The target here was a carrier domain-containing protein from Hyphomicrobiales, and the sequence used may be one domain of it. Carrier domains are small helical proteins that ferry chemical intermediates between enzymes.

Target sequence: MTDENLFEKVVDIINGEFPENDTEISRETIAEDVIGWDSMAHVSLIAMIEEAFDVRFSGAEIVNFENVGGLFEVLKEKLSKR

The site lay mostly on target helices, with a neighboring loop at one edge. Acidic side chains dominated it: E8, D12, E17, E20 and E51. Between them sat a greasy patch formed by I13, M48, A52 and F53, while N5, N15 and N21 added polar groups.

The binder was a nanobody, a single antibody domain that usually grips its target through three loops, CDR1, CDR2 and CDR3. Its residues are numbered sequentially along the chain, not by an antibody scheme.

Starting binder sequence: QVQLQESGGGLVQAGGSLRLSCAASGHTISDLSMGWFRQAPGKEREFVGAIRAKRGKKSYADSVKDRFTISRDNAKNTVYLEMNNLKPEDTAVYYCAASLSPRGVTFLEKYYDYWGQGTQVTVSS

Computed backbone of the complex, before any changes:
């Protein structure tokens, strides 16, 4: 799976969690850019990513993602180590 | 209850093009997330691409990106898969699928509640 294919899958999950969002998701996207992305929705999004890719994020990782790019890089690292 | 019927499959030469159709009944297609999957003989069914309900955001498998395009015609209640630059490895039965759920992961089969019967695409060298 290429980096770009993986990124597109992450974007799909974000679009599924935030159906009212009308912005293009990029690596620079922050939660404030996306309608509905509050702290509860963040936990739900992480759970969907965990299920979709069979990975687990630590509590520190969950609260420290600065943007979608940061989430993506941690996901890539987890997938490379299994 | 949503019913889906694929059509447009057939035999095509490598490098050629084909357009598949998936006609939906029982629900308005703009309110459905629609996916395309394919299954080659002896292989598991794999994701090809999807278009989400309402805003129509699209996603594609890496193997078909830039060659395949999904579109919708709301007046005909039909979704299309336009396939260009076809390769022998694209040979498969193609299925369309639909979900009423506004949330979920389009590349996972379990997201979809309704499936068509499939249409065969054969790409010869």
């Amino acid at each position: 799976m290429t980096d770009e294919n993986l990124f597109e899958k992450v974007v799909d999950i974000i679009n599924g969690e935030f159906p009212e969002n009308d912005t293009e998701i990029s690596r620079e996207t922050i939660a404030e850019d996306v309608i509905g992305w509050d702290s509860m929705a963040h936990v739900s999004l992480i759970a969907m990513i965990e299920e979709a890719f069979d990975v687990r994020f630590s509590g520190a990782e969950i609260v420290n993602f600065e943007n979608v790019g940061g989430l993506f890089e941690v996901l890539k690292e987890k997938l490379s180590k299994r | 209850q949503v019913q889906l019927q694929e059509s447009g499959g057939g035999l095509v030469q490598a490098g050629g093009s084909l357009r598949l159709s998936c006609a939906a009944s029982g629900h308005t297609i703009s309110d459905l997330s629609m996916g395309w999957f394919r299954q080659a003989p002896g292989k598991e069914r794999e994701f090809v691409g999807a278009i989400r309900a309402k805003r129509g955001k699209k996603s594609y498998a890496d193997s078909v990106k830039d060659r395949f395009t999904i579109s919708r015609d709301n007046a005909k209640n039909t979704v299309y898969l336009e396939m260009n630059n076809l390769k022998p490895e694209d040979t498969a039965v193609y299925y369309c699928a639909a979900s009423l759920s506004p949330r979920g992961v389009t590349f996972l089969e379990k997201y979809y509640d309704y499936w068509g019967q499939g249409t065969q695409v054969t790409v010869s060298s």

In the starting model, CDR2 and the framework beside it faced D12, N15, E20 and E8, while CDR3 covered the greasy patch and reached E17 and E51. Every structure and every ranking below was estimated by computation; nothing was measured in a laboratory. Each candidate was built from the best design so far, called the reference, and replaced it only if predicted to bind better. Try guessing each result from the old contacts before reading on.

The first candidate combined R52S+S59R+R103K. In the reference, R52 in CDR2 formed a salt bridge with target D12, hydrogen-bonded to that residue's backbone and lay against N15 and G16. S59, also in CDR2, only grazed D12. R103 in CDR3 paired with E17 and hydrogen-bonded to S44. The R52S+S59R+R103K variant's affinity probably sank far below the reference's, so the starting design stayed in place. The model gave no trustworthy placement for the new side chains. Serine carries no charge to offer D12, which may have contributed, but the three swaps cannot be separated.

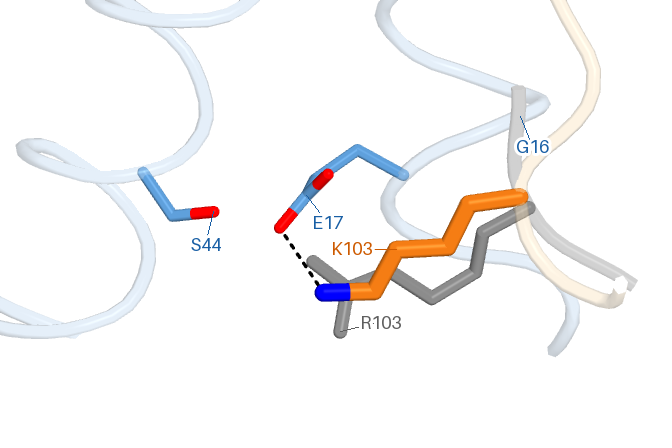
Close-up of R103K, with the old side chain in gray, the new one in orange and target residues G16, E17 and S44 in blue. In every panel, a dashed line is a polar contact in that particular model; the description keeps to bonds found in a majority of the models.

The second candidate carried L100E+L108I+K110R, all in CDR3. L100 had no steady contact with the target, L108 rested on A52, and K110 formed a salt bridge with E51. Introducing these swaps into the binder was predicted to lower its affinity for the target, and the reference stood. The new side chains could not be placed reliably. Arginine keeps lysine's positive charge, so lost charge at 110 does not explain the result; a new negative charge at 100, on a binder facing an acidic surface, may have hurt.

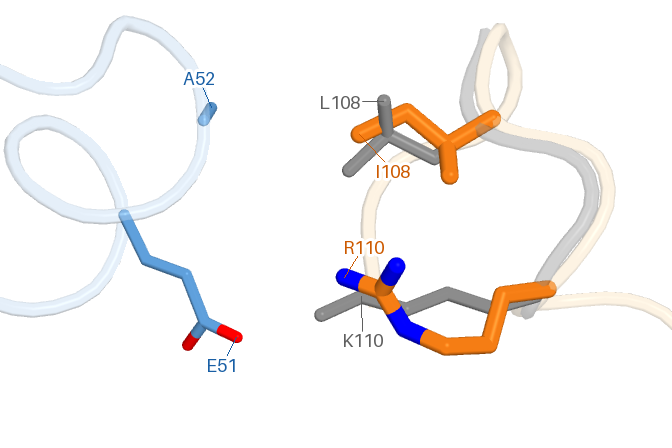
Close-up of L108I and K110R, with target residues E51 and A52.

Next came K110A alone, which removed the side chain that paired with target E51. This candidate was predicted to associate much less readily than the reference, which was kept. No reliable position emerged for the altered residue. Because this was a single swap, the predicted loss belongs to it: alanine is small and uncharged, so the likely reason is the missing partner for E51.

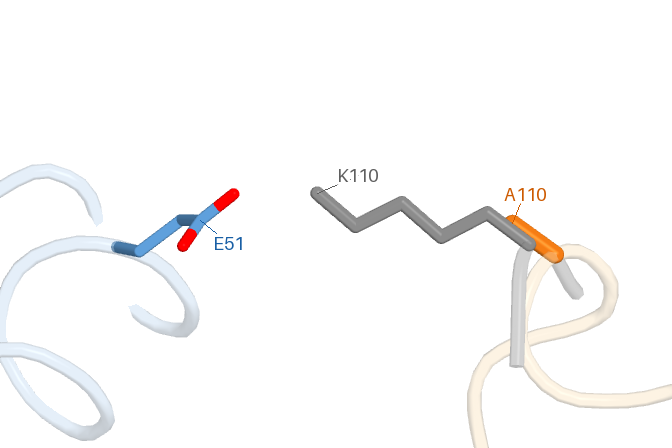
Close-up of K110A, with target residue E51.

The following candidate joined R55L+G104F+T106I. R55 in CDR2 hydrogen-bonded to the backbone of P19 and E20 and lay along E20. G104 in CDR3 made only slight contact with G16 and M48. T106, also in CDR3, held D12 twice, through its own backbone and through its side chain. The R55L+G104F+T106I variant's affinity probably fell far below the reference's, and nothing was carried forward. The modelled contacts were too uncertain to read. Isoleucine cannot make a side-chain hydrogen bond to D12, one plausible factor among three swaps.

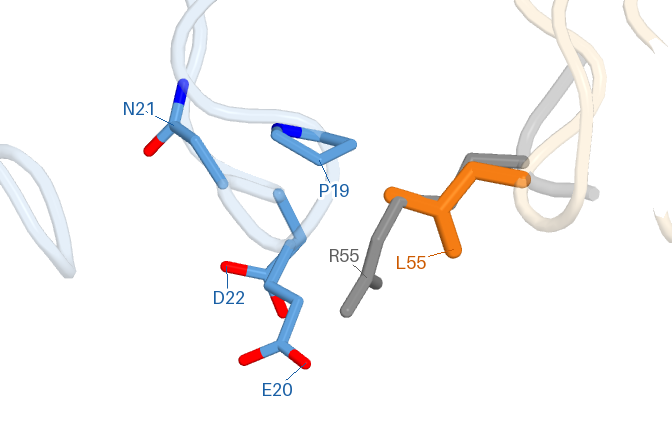
Close-up of R55L, with target residues P19, E20, N21 and D22.

Another CDR3 candidate brought P102D+V105D+T106N. P102 brushed G16, V105 sat against I13 and A52, and T106 made the D12 contacts just described. Introducing the three swaps was predicted to lower affinity for the target by a wide margin, leaving the reference as it was. Again the model offered no dependable contacts. V105D would have set a negative charge against greasy I13 and A52, a probable penalty, though its share cannot be isolated.

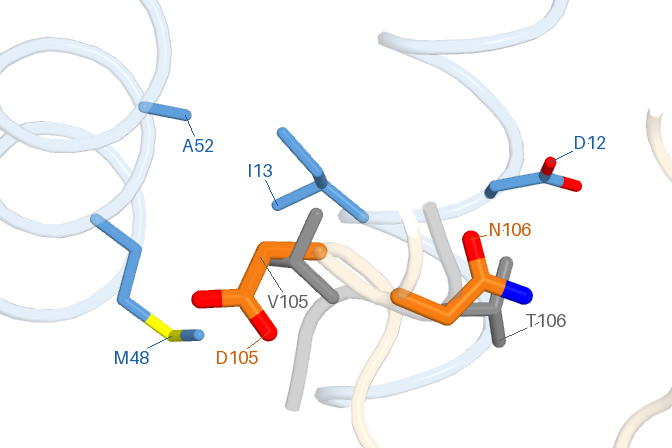
Close-up of V105D and T106N, with target residues D12, I13, M48 and A52.

The next candidate was R52H+R103Y+T106R. It altered both arginines that paired with acidic target residues, R52 with D12 and R103 with E17, as well as the threonine bound to D12. The binder was predicted to associate far less readily with these swaps than the reference did, so the reference remained. The interface could not be modelled with confidence. Tyrosine is uncharged and cannot replace arginine's salt bridge to E17, which may be part of the reason.

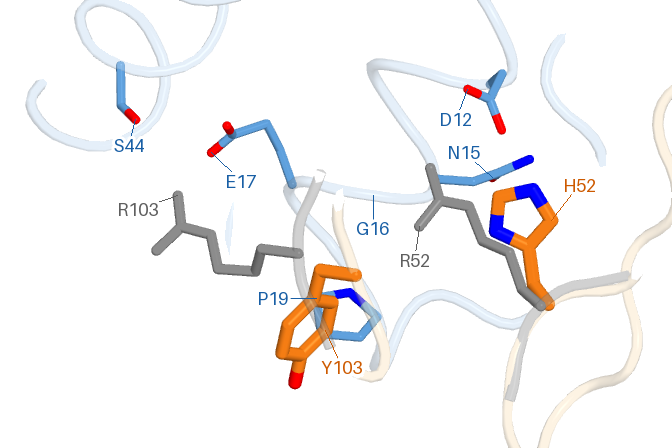
Close-up of R52H and R103Y, with the variant laid onto the earlier design's pose and target residues D12, N15, G16, E17, P19 and S44 shown.

T106R then returned in a smaller combination, T106R+E109L. T106 still held D12, whereas E109 in CDR3 had no steady contact with the target. The T106R+E109L variant's affinity probably sank well below the reference's, and the design did not change. Neither new side chain had a reliable position. Arginine's charge is opposite to that of D12, so charge alone does not account for the loss; arginine is much bulkier than threonine, and crowding is a possible cause.

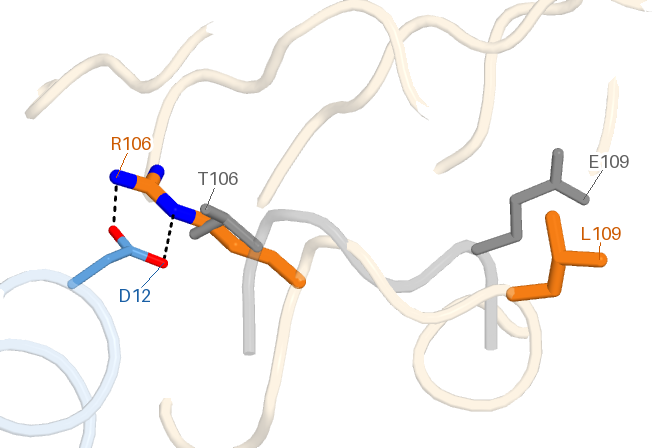
Close-up of T106R and E109L, with target residue D12.

Attention moved to CDR2 with R55K+K57H. R55 hydrogen-bonded to the backbone of P19 and E20 and lay along E20. K57 contacted N15, including by a hydrogen bond, and also hydrogen-bonded to the backbone of N21. Introducing R55K+K57H was predicted to raise the binder's affinity for the target, and this candidate became the new reference. K55 still lay along E20 and H57 still rested on N15, but the hydrogen bonds listed for the old pair were gone; elsewhere, V105 now touched M48. The contacts do not clearly explain the gain, and the two swaps share the credit.

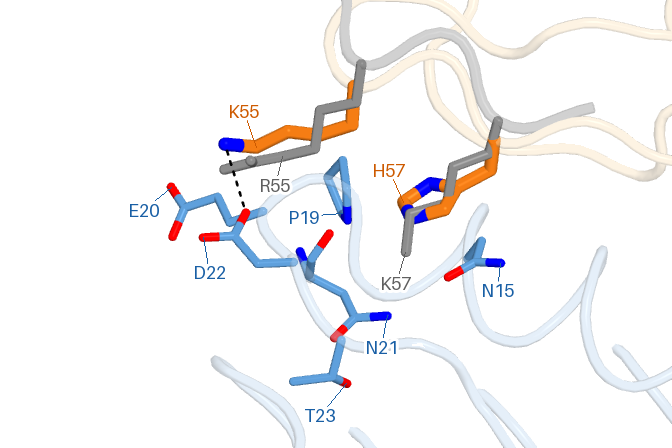
Close-up of R55K and K57H, with target residues N15, P19, E20, N21, D22 and T23.

On this new reference, a candidate combined R52K+P102L. R52 kept its salt bridge and backbone hydrogen bond to D12 and lay against G16, which P102 also grazed. The variant was predicted to associate much less readily than the reference, which was retained. The model could not settle the new contacts. Since lysine is also positively charged, either arginine's particular shape mattered at 52 or P102L did the damage; this pair cannot tell them apart.

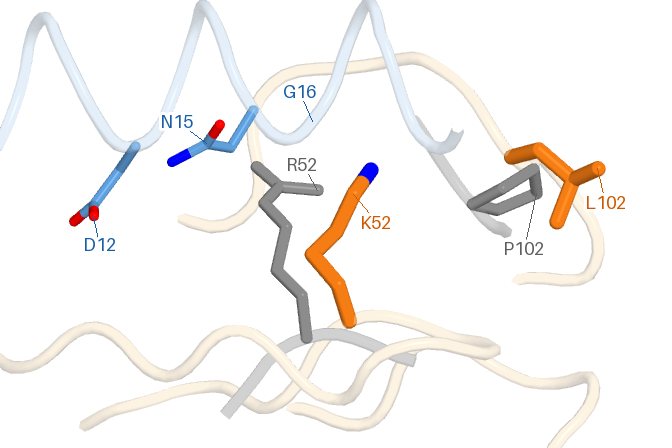
Close-up of R52K and P102L, with target residues D12, N15 and G16.

The next candidate held R52Y+H57I+K110R. R52 bridged to D12, H57 lay on N15, and K110 paired with E51. The R52Y+H57I+K110R variant's affinity probably dropped far below the reference's, and the reference stayed. No dependable interface emerged. Tyrosine lacks the positive charge that R52 offered D12, a likely contributor within an unresolved group.

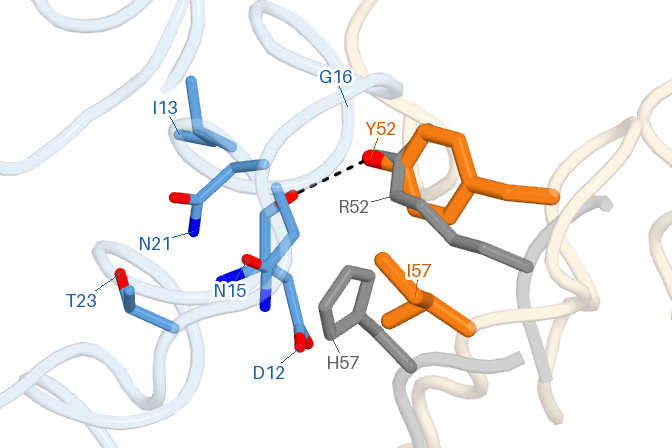
Close-up of R52Y and H57I, with target residues D12, I13, N15, G16, N21 and T23.

R52H appeared again, now as R52H+Y111R. R52 had the same D12 contacts, and Y111 in CDR3 lightly touched M48 and E51. Introducing R52H+Y111R was predicted to lower affinity for the target strongly, so neither swap was kept. The modelled placement was again unreliable. Histidine is usually mostly uncharged near neutral pH, so a weaker attraction to D12 is plausible, but Y111R may also have contributed.

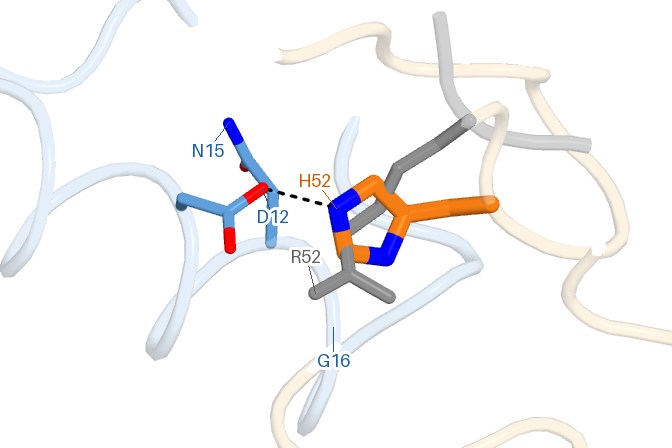
Close-up of R52H, with target residues D12, N15 and G16.

A single swap followed, R103I. R103 made a salt bridge with E17 and a hydrogen bond to S44. The binder was predicted to associate less readily with R103I than the reference did, and the arginine stayed. I103 only skimmed G16. S59 now rested on D12 and Y111 hydrogen-bonded to E51, but D62 lost its hydrogen bond to T2 and V105 its contact with M48. Isoleucine can form neither a salt bridge nor a side-chain hydrogen bond, which probably explains the loss.

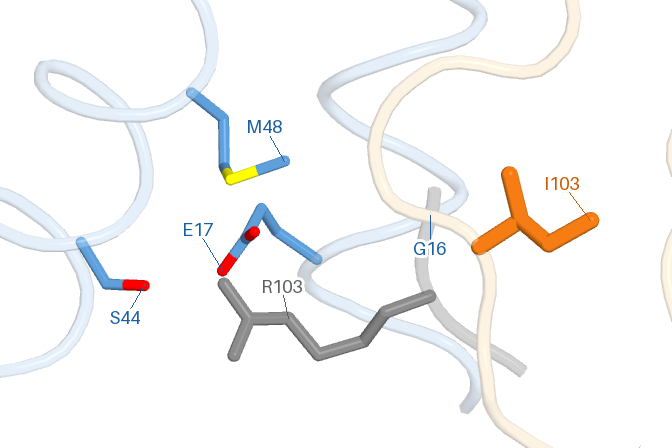
Close-up of R103I, with target residues G16, E17, S44 and M48.

K55A tested the recently changed CDR2 position by itself. K55 lay along E20 without a listed salt bridge. The K55A variant's affinity probably stayed about level with the reference's, and the reference was not replaced. A55 made no steady contact, and V105 lost M48, while Y111 gained contacts with M48 and E51. The lysine's contact with E20 was apparently worth little here, perhaps because the CDR3 changes made up for it.

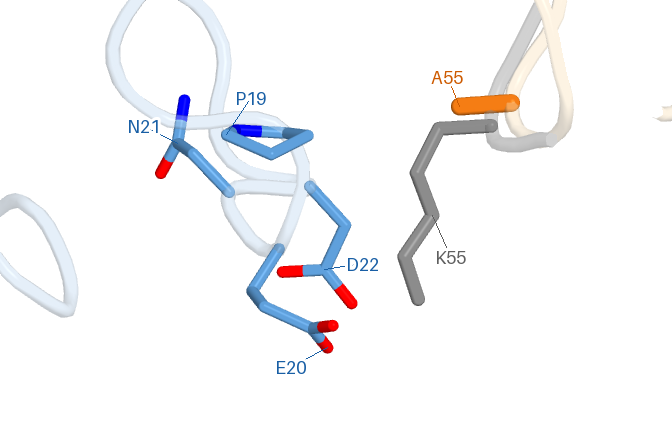
Close-up of K55A, with target residues P19, E20, N21 and D22.

The next candidate changed only S59N, in CDR2, where serine barely reached D12. Introducing S59N was predicted to raise affinity for the target by a large margin, and N59 was carried forward in a new reference. N59 hydrogen-bonded to K9. Elsewhere, the side chains of K55 and R103 gained hydrogen bonds to the backbone of N21 and E17 respectively, and F107 reached D12. Contacts from K55 to E20, K65 to E8 and V105 to M48 were lost. Asparagine's longer polar side chain probably helped it reach K9.

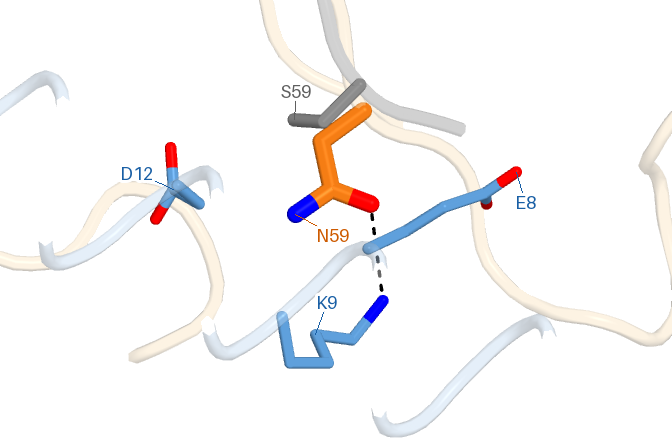
Close-up of S59N, with target residues E8, K9 and D12.

K58T+L100S then changed two residues, one in CDR2 and one in CDR3, that had no steady contact with the target. The variant was predicted to associate about as readily as the reference, which was kept. Neither new residue gained a steady contact, although R103 lost its hydrogen bond to the backbone of E17. Little change is reasonable for positions that do not lean on the target.

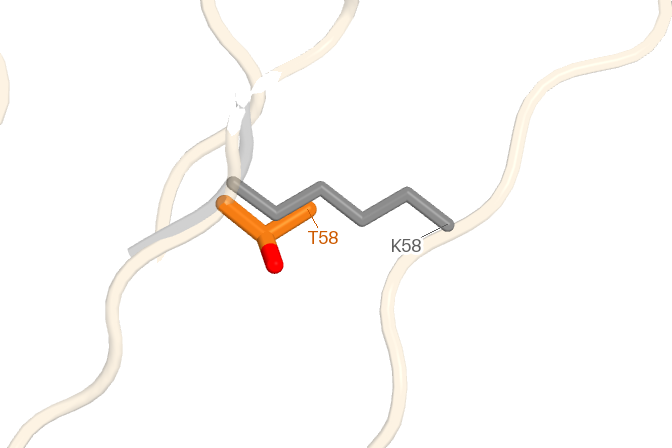
Close-up of K58T, with no target residue close enough to be drawn.

R103I was then tried alone on the reference carrying N59. Here R103 hydrogen-bonded to the backbone of E17. The R103I variant's affinity probably sank far below the reference's, so arginine was again retained. I103 touched G16, E17 and M48 only lightly, and F107 gained contact with F53. As before, the likely reason is that isoleucine cannot supply arginine's charge or hydrogen bonds.

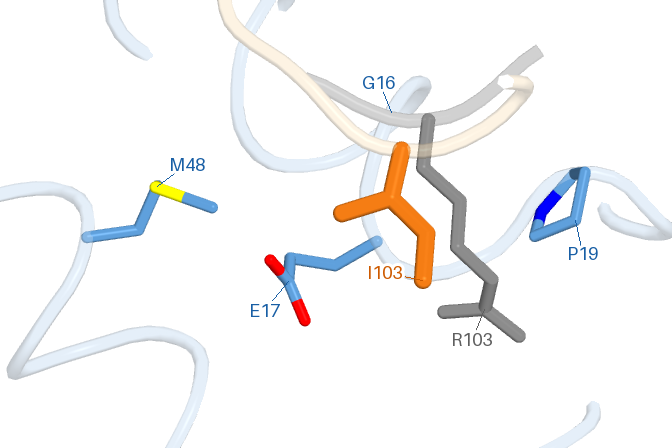
Close-up of R103I, with target residues G16, E17, P19 and M48.

The following candidate joined S33Y+K58T+N59I. S33 in CDR1 and K58 had no steady target contact, while N59 hydrogen-bonded to K9. Introducing the trio was predicted to raise the binder's affinity for the target, and it became the reference. Y33 and T58 still made no steady contact, but I59 lay against E8, K9 and D12. K54 gained a salt bridge with E20, and V105 touched M48 and A52; the hydrogen bonds from K55 to N21 and R103 to E17 were lost, as was F107's contact with D12. Isoleucine's broader contact may have helped, but the trio was not separated.

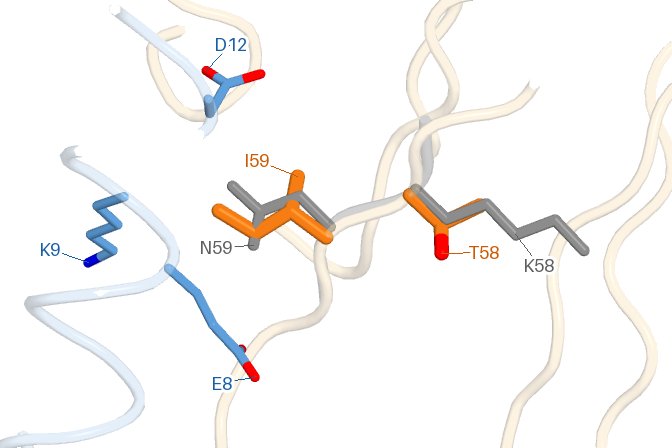
Close-up of K58T and N59I, with target residues E8, K9 and D12.

The last candidate combined T106H+L108M+K110I in CDR3. T106 held D12, L108 rested on A52, and K110 paired with E51. The binder was predicted to associate far less readily with these swaps than the reference did, and the reference stood. The new contacts could not be modelled reliably. Isoleucine cannot form lysine's salt bridge with E51, a likely factor given the earlier result for K110A alone.

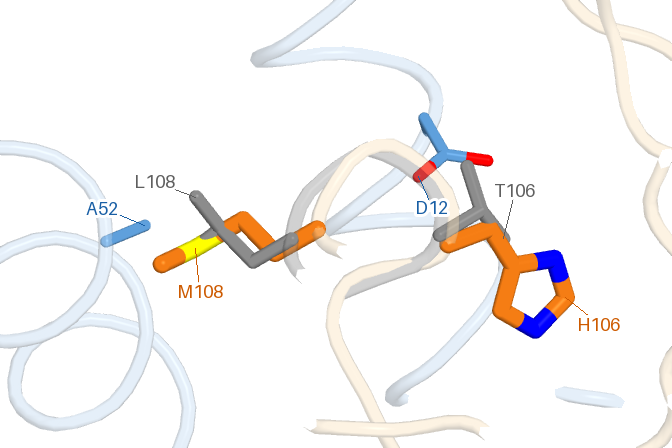
Close-up of T106H and L108M, with target residues D12 and A52.

The overall best was therefore the S33Y+K58T+N59I candidate. Relative to the start it carried S33Y+R55K+K57H+K58T+S59I, and it was predicted to bind far better.

Final binder sequence: QVQLQESGGGLVQAGGSLRLSCAASGHTISDLYMGWFRQAPGKEREFVGAIRAKKGHTIYADSVKDRFTISRDNAKNTVYLEMNNLKPEDTAVYYCAASLSPRGVTFLEKYYDYWGQGTQVTVSS

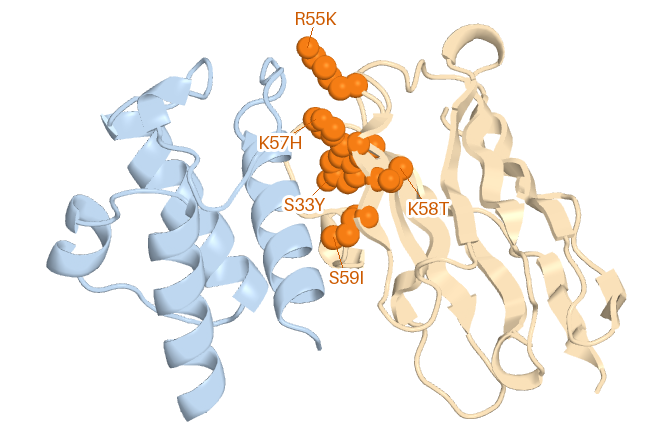
The whole final complex, with the target in pale blue, the binder in pale orange and the side chains that differ from the start as orange spheres.

Taken together, the predictions favor a binder that answers this acidic surface with well-placed positive charge. The clearest cases are K110 facing E51 and R103 facing E17, because single swaps to uncharged residues were predicted to hurt at both. R52 facing D12 looks equally important, and every replacement there, even lysine, fell far behind, but always alongside other swaps. Keeping arginine is the cautious choice.

In CDR3, the predictions favor leaving T106 on D12: isoleucine, asparagine, arginine and histidine all appeared in losing combinations, though never alone. V105, F107 and L108 cover the greasy patch, where nonpolar side chains suit I13, M48, A52 and F53. A charge such as V105D is best avoided there, with the caution that it was tried only in a group.

CDR2 offered more room to improve. At 59, asparagine was clearly predicted to beat serine, and isoleucine did well as part of a trio, so a side chain that reaches K9 is favored. Histidine at 57 and lysine at 55 came in together with a predicted gain, yet alanine at 55 held level, so that position seems forgiving. K58T also looks tolerable. The broad lesson is to protect the charged anchors and the greasy CDR3 contacts, and to look for gains at the CDR2 positions around them.